The target is IscA, an Fe-S cluster assembly iron-binding protein from Bacillota.

Target sequence: MIVITEKAINFLNKKGRREVIIEYPEYRASCECAFVQVPEIFAKKPKTEENYCKTVVDGVEVFLSKQVALPAENDVTIDLDSFLGIKSLTVSGFKSED

Starting antibody Fv, with heavy (HC) and light (LC) chains each numbered sequentially: VH: QVQLVQSGAEVKKPGSSVKVSCKASGGSYGITIRSWVRQAPGQGLEWMGWIIPRTGTTNYAQKFQGRVIITADESSNTAYMELNSLKSEDTAVYYCAKYTRVPVVIDGRFTYEMTAIWGQGTMVTVSS VL: DIVLTQTPLSLPVSLGDQASISCRSSQSILDDDGDNELHWYLQKPGQSPKLLIYKASNRASGVPDRFSGSGSGTDFTLKISRVEAEDLGVYFCSQTDSKAVLTFGAGTKLELK

Backbone model:
Amino acid sequence: MIVITEKAINFLNKKGRREVIIEYPEYRASCECAFVQVPEIFAKKPKTEENYCKTVVDGVEVFLSKQVALPAENDVTIDLDSFLGIKSLTVSGFKSED
Amino acid sequence: QVQLVQSGAEVKKPGSSVKVSCKASGGSYGITIRSWVRQAPGQGLEWMGWIIPRTGTTNYAQKFQGRVIITADESSNTAYMELNSLKSEDTAVYYCAKYTRVPVVIDGRFTYEMTAIWGQGTMVTVSS
Amino acid sequence: DIVLTQTPLSLPVSLGDQASISCRSSQSILDDDGDNELHWYLQKPGQSPKLLIYKASNRASGVPDRFSGSGSGTDFTLKISRVEAEDLGVYFCSQTDSKAVLTFGAGTKLELK
Repeated sequence: MIVITEKAINFLNKKGRREVIIEYPEYRASCECAFVQVPEIFAKKPKTEENYCKTVVDGVEVFLSKQVALPAENDVTIDLDSFLGIKSLTVSGFKSED
Repeated sequence: QVQLVQSGAEVKKPGSSVKVSCKASGGSYGITIRSWVRQAPGQGLEWMGWIIPRTGTTNYAQKFQGRVIITADESSNTAYMELNSLKSEDTAVYYCAKYTRVPVVIDGRFTYEMTAIWGQGTMVTVSS
Repeated sequence: DIVLTQTPLSLPVSLGDQASISCRSSQSILDDDGDNELHWYLQKPGQSPKLLIYKASNRASGVPDRFSGSGSGTDFTLKISRVEAEDLGVYFCSQTDSKAVLTFGAGTKLELK
């Protein structure tokens, strides 16, 4: 259901992190675009766990927001992206319903 | 449909400063970087620095460290580049670029692509 | 300091020719995560640069499939399978290192014979 690439695991290990949050960002609505609502991933621990479902994938604690639905037909992939030399986690495979 | 519009051409004296603006006309959400690159007449491209508007984090080319200040105003969707202590060799076209990791839909699923858009350029002439 | 050396500096062609442009880095830009942050741009006369290829081999949106990028480490190549008039201009490679410092090659001018 959720898979994590070796790149992403290595990145978290280098940062001394074992926790990630997958959720819809709360402050995205300030732009004028007809934007796509996409869950984002953050390498941090939640302040409280009550709004999340916790699972462990390859030694990483994944806190999935209860508002985020996993697709039934495919895996969601946690990967590492290099964006102009800046490394950050990505999450992909969520369904486009709109 | 995002466009970058830069402020107009400027003529400056040596020792003065210039501040070039770069306004993005469309929505700008997700991970973005605003970068500044210059091109002297008949020359190649020279990176000056970038800013991550969301955090204010900057990175400058060593050549410009101490002379360049890059800022961003998220409310106006505008990035700025200020170059101080101008010399004649600073005569160039100054470009802003906006790089975005954008979500795209492929086969009904969200994934990501990198996009880059560049402003039209701003000519800065430094002469006495 | 990573130096990108482009060859040739000028590439005269006839329309319909294949074209190949090289970008060689002074040291490997393949990072520990297997990324080559090597990008290709085209600057047409009187215009701003436009991204063609990012991360060595990925075509940017709207870029025709006659453009392809390849390479890893120190040696990178941009190929154009059939040159069209709209492809004329100066091609730049660029790289971004692990500290997010960017450099550009000197450019390759693609021009008619």

All structures and binding outcomes here are computed predictions, and none is measured in an assay.

What happens when LC D31→Y puts an aromatic ring in place of an acid in CDR-L1?

Result: a predicted loss against the starting design, which stays the running best. The aspartate forms a salt bridge with target K87, whereas the tyrosine finds no steady partner. LC D35 also loses its bridge to K87, so the cost probably comes from leaving that lysine with less negative charge around it.

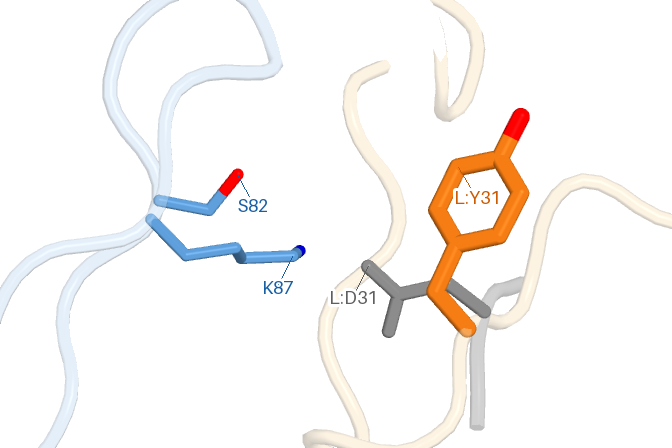
LC D31→Y near target S82 and K87, with the old side chain gray, the new one orange and target residues blue. Each close-up shows one of several predicted models, with close polar atoms joined by dashes; only those that persist from model to model count as bonds in the text.

How does a positive charge fare in CDR-H1, with HC Y29→K?

Result: predicted binding falls. The tyrosine lies against target Y27 and R28, and the lysine keeps only Y27, perhaps because it suits an arginine neighbour poorly. Target F83 also trades HC contacts for LC ones, so the effect is not purely local.

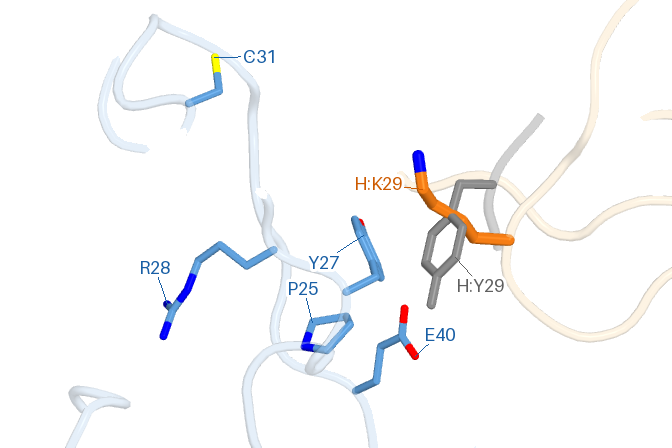
HC Y29→K beside target P25, Y27, R28, C31 and E40.

What does a larger side chain do in CDR-L3, with LC S98→Y?

Result: no real change in the prediction. The serine has no lasting contact, and the ring only grazes target G85, apparently too little to matter.

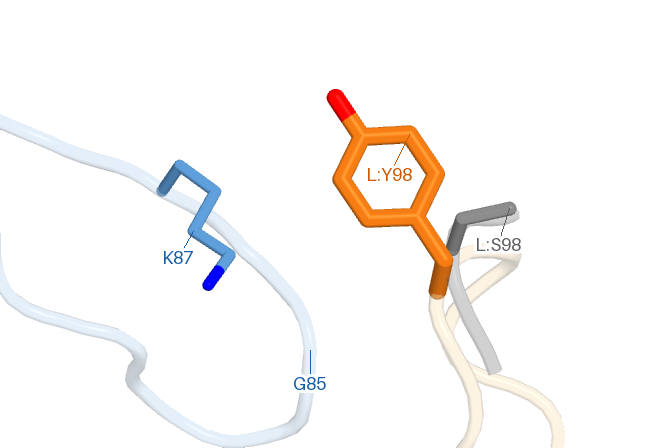
LC S98→Y near target G85 and K87.

And HC G26→R, which adds a long, charged side chain to CDR-H1?

Result: the design is predicted to be level with the running best. The arginine reaches target C33, where glycine had no steady contact, but gains no salt bridge. The substitution is dropped.

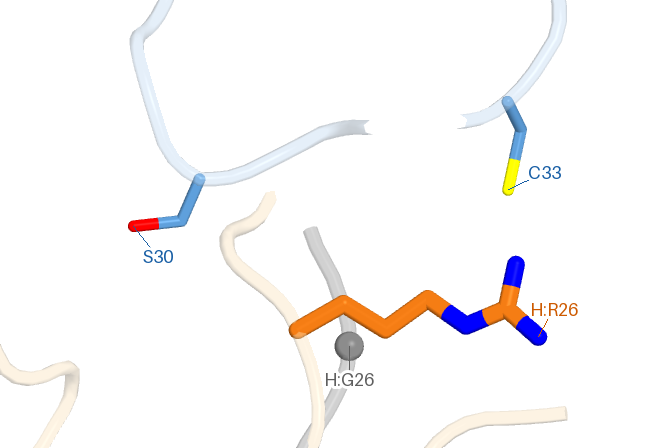
HC G26→R near target S30 and C33, with the old binder overlaid on the new pose.

What comes of moving a side-chain branch, with HC I31→L in CDR-H1?

Result: a predicted gain, and this design becomes the running best. Both isomers rest on target F83, and the only added contact is between HC Y29 and target C31. Leucine may sit more comfortably in the loop, but the contacts do not really explain the gain.

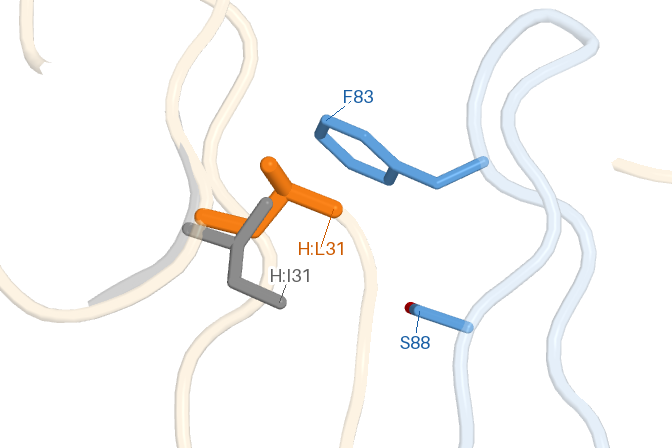
HC I31→L beside target F83 and S88.

What about adding a hydroxyl to CDR-L3, with LC A100→S?

Result: the prediction holds steady, and alanine stays. It only brushes target L84 and G85, while serine hydrogen-bonds to the L84 backbone. A hydroxyl gives up water to make such a bond, which may cancel the benefit.

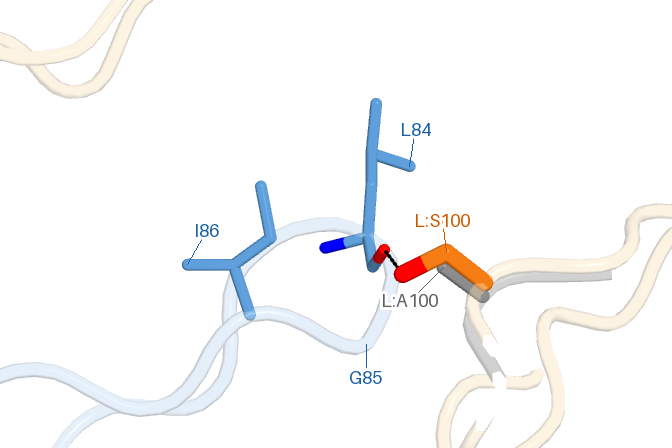
LC A100→S beside target L84, G85 and I86.

How do HC Y29→F and LC D31→S fare together?

Result: the pair brings a predicted loss. Without its hydroxyl, the HC ring leaves target C31 and C33 and only skims target V36 and E40. The LC serine gives up the salt bridge to target K87. That echoes the first design, although the two substitutions cannot be judged separately here.

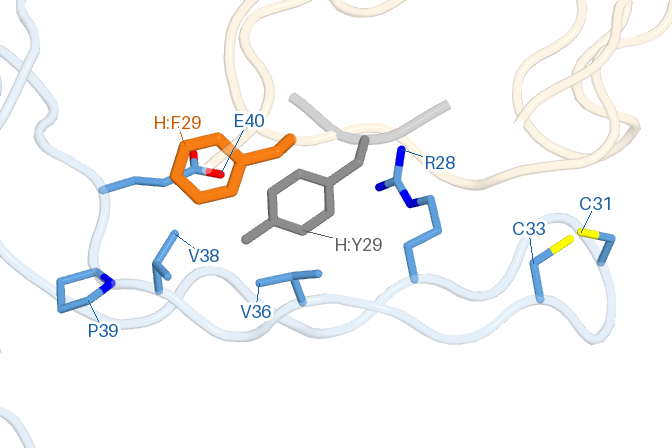
HC Y29→F among target R28, C31, C33, V36, V38, P39 and E40.

What follows from HC M114→W, an exchange of flexible chain for rigid rings in CDR-H3?

Result: predicted binding improves, giving a new running best. Tryptophan keeps methionine's contact with target F83 and adds a hydrogen bond to target D81. Indole probably suits this strand because it offers both a flat face for the phenylalanine and an NH for the acid.

The surroundings adjust too. HC W50 and HC R101 gain hydrogen bonds to the backbone of target L84 and L89, respectively, while HC L31, HC I33 and HC R101 come off target F83.

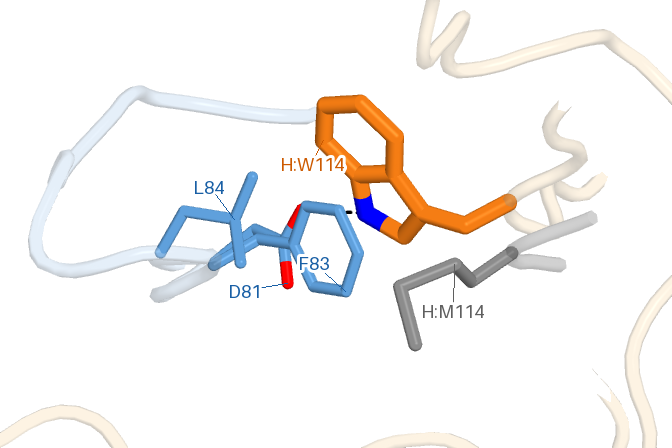
HC M114→W beside target D81, F83 and L84.

What do two tyrosines do, HC V105→Y in CDR-H3 and LC D33→Y in CDR-L1?

Result: the predicted outcome is a draw, and the pair is set aside. LC Y33 trades a salt bridge with target K87 for packing across the target's helix residues N10, F11 and K14, along with L80 and K87. HC Y105 touches target S96 just as valine does, but HC G108 loses its hydrogen bonds to that serine. The effects may offset each other.

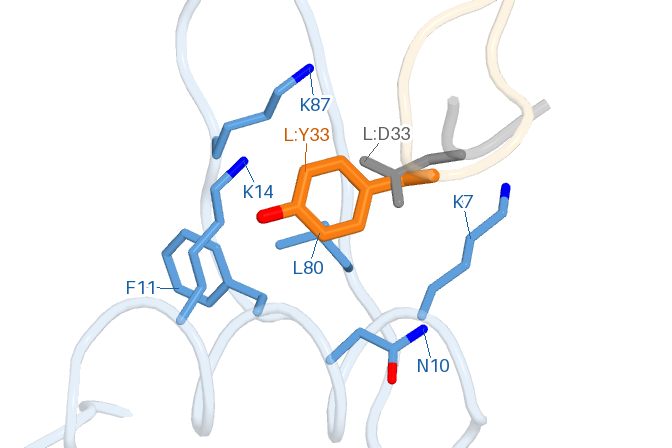
LC D33→Y against target K7, N10, F11, K14, L80 and K87.

What is the effect of lengthening a CDR-L1 acid, with LC D32→E?

Result: no appreciable predicted difference, so aspartate remains. Glutamate turns a glancing contact with target K14 into a salt bridge. Such pairs can be worth little when water competes for both charges, which may apply here.

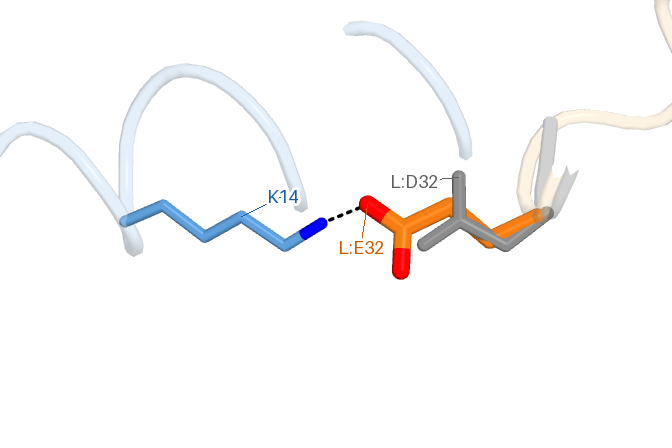
LC D32→E near target K14.

What happens with a small hydrophobic residue in CDR-H3, HC R101→V?

Result: a large predicted loss. Arginine forms a salt bridge with target D81, hydrogen-bonds to target S88 and the L89 backbone, and lies against target T90. Valine holds none of these, and HC W50 loses its bond to the target L84 backbone as well. Arginine's reach, charge and multiple donors appear to anchor this part of the interface.

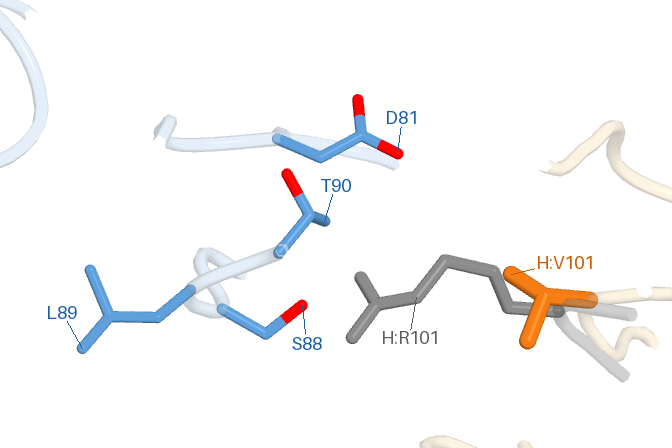
HC R101→V facing target D81, S88, L89 and T90.

How does LC D33→Y fare when paired with HC R109→Y in CDR-H3?

Result: this combination yields a predicted gain, and both substitutions enter the running best. HC Y109 gives up arginine's salt bridge with target E73 and hydrogen bond to target N74, but still rests on N74 and G93 and adds target K95. A neutral ring may suit that lysine better than another positive charge.

LC Y33 again exchanges its salt bridge for broad packing, here on target K7, N10, F11, L80 and K87. Neither substitution is tested alone, so the gain belongs to the pair.

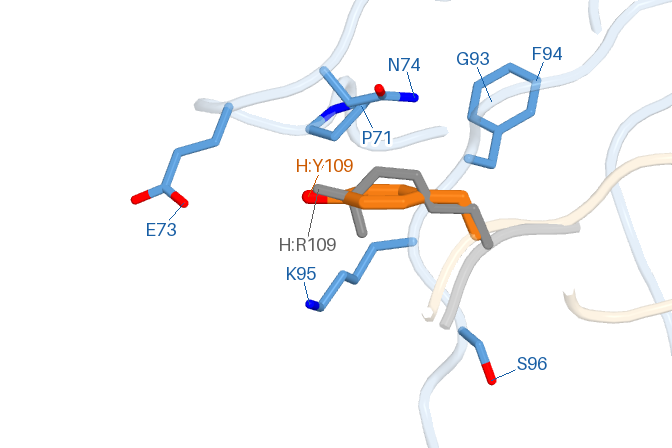
HC R109→Y among target P71, E73, N74, G93, F94, K95 and S96.

What if two aromatics trade sizes, with HC W50→Y in CDR-H2 and LC Y33→W?

Result: the prediction is essentially unchanged, and neither is kept. HC Y50 preserves both the hydrogen bond to the target L84 backbone and the contact with target I86. LC W33 covers the same patch as tyrosine, plus target K14. Both sites seem to accept either ring.

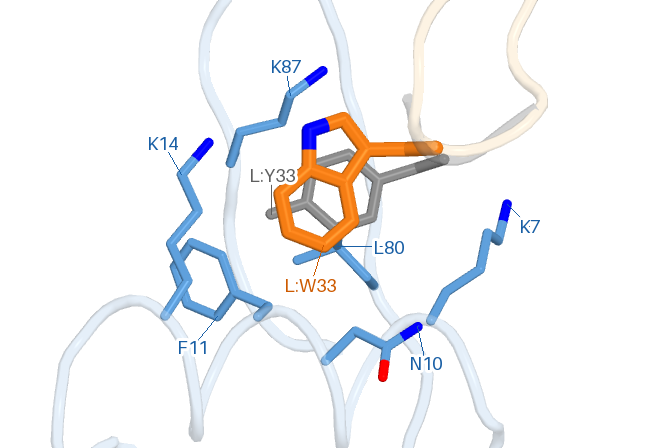
LC Y33→W against target K7, N10, F11, K14, L80 and K87.

What about more bulk in CDR-H1, with HC Y29→W and HC L31→F?

Result: neither gain nor loss is predicted. By now HC Y29 has no steady contact, and tryptophan merely grazes target A34, V36 and E40. HC F31 settles on target I86, which leucine only brushes. This loop seems peripheral in the running best, which stays as it is.

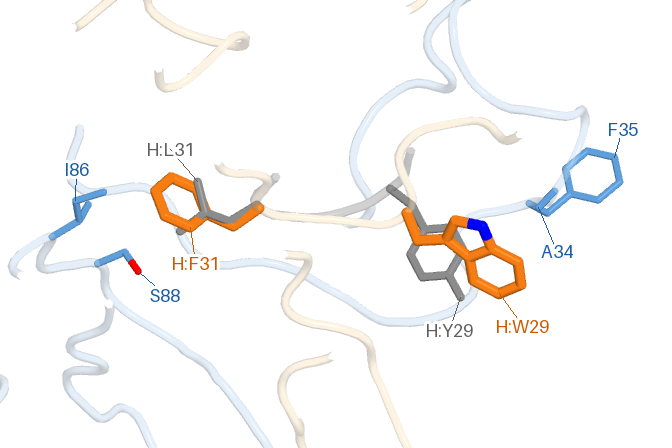
HC Y29→W and HC L31→F near target A34, F35, I86 and S88.

What does removing two hydroxyls do, with LC Y33→F and the framework substitution LC Y54→F?

Result: a predicted tie, so the tyrosines stay. LC F33 covers much the same surface, touching target K14 in place of K7, and LC F54 still meets target F83. The rings, more than their hydroxyls, appear to do the work.

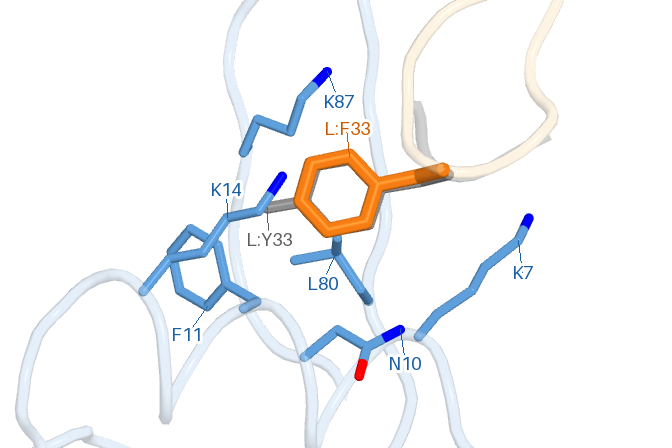
LC Y33→F against target K7, N10, F11, K14, L80 and K87.

How does CDR-H3 respond to HC P103→I together with HC Y109→R?

Result: the design shows a predicted loss. Isoleucine touches target V38 as proline does, but lacks proline's backbone constraint. Arginine keeps the packing on target N74, G93 and K95 and regains its hydrogen bond to N74, though not the bridge to target E73. This fits a preference for tyrosine beside target K95, but losing the proline could also be responsible.

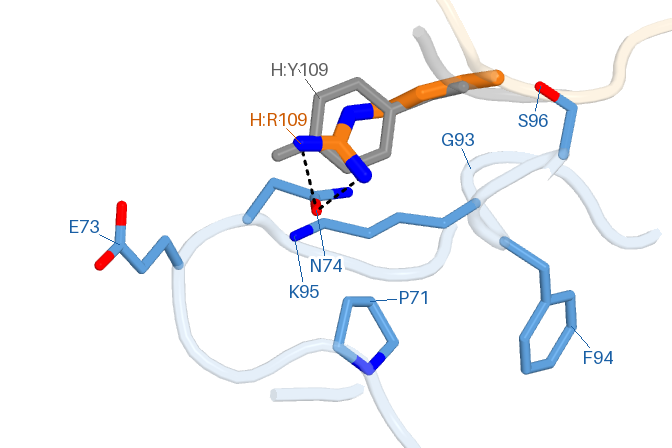
HC Y109→R among target P71, E73, N74, G93, F94, K95 and S96.

The best design overall carries HC I31→L, HC M114→W, HC R109→Y and LC D33→Y. It shows a large predicted gain over the start, with a confidently modelled interface.

Final sequence: VH: QVQLVQSGAEVKKPGSSVKVSCKASGGSYGLTIRSWVRQAPGQGLEWMGWIIPRTGTTNYAQKFQGRVIITADESSNTAYMELNSLKSEDTAVYYCAKYTRVPVVIDGYFTYEWTAIWGQGTMVTVSS VL: DIVLTQTPLSLPVSLGDQASISCRSSQSILDDYGDNELHWYLQKPGQSPKLLIYKASNRASGVPDRFSGSGSGTDFTLKISRVEAEDLGVYFCSQTDSKAVLTFGAGTKLELK

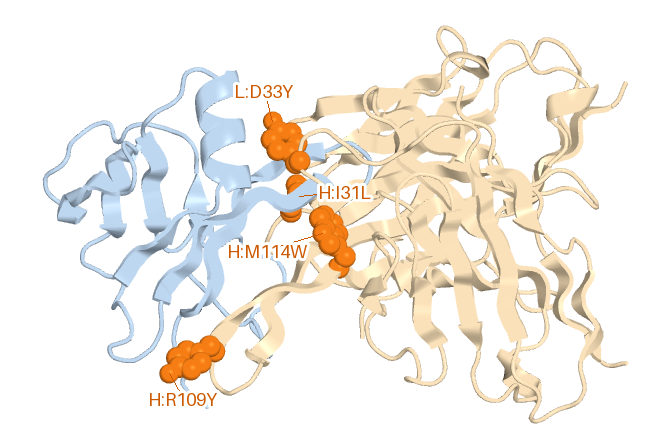
The final complex, with the target pale blue, the binder pale orange and the substituted side chains as orange spheres.

So what does this target want from a binder? The predictions centre on its stretch from D81 to T90. They favor arginine at HC 101, pairing with target D81 and hydrogen-bonding along the strand, and tryptophan at HC 114, serving target D81 and F83 at once. Hydrophobic and aromatic residues, including HC I33, HC W50 and HC Y99, cover target F83, L84 and I86, while LC E37 bonds to the backbone there. Leucine is preferred to isoleucine at HC 31, for unclear reasons.

On one flank, the predictions favor an acid at LC 31 for target K87, and accept any of the three rings tried at LC 33 against the target helix. On the other, HC G108 and HC F110 pair with the target backbone at G93, F94 and S96. Tyrosine at HC 109 is favored there in combination with tyrosine at LC 33.

The predictions argue against shrinking HC R101 to valine, removing the acid at LC 31, placing lysine at HC 29, or replacing HC P103 and HC Y109 together. Extra bulk or a lone polar contact at the rim brings no predicted benefit.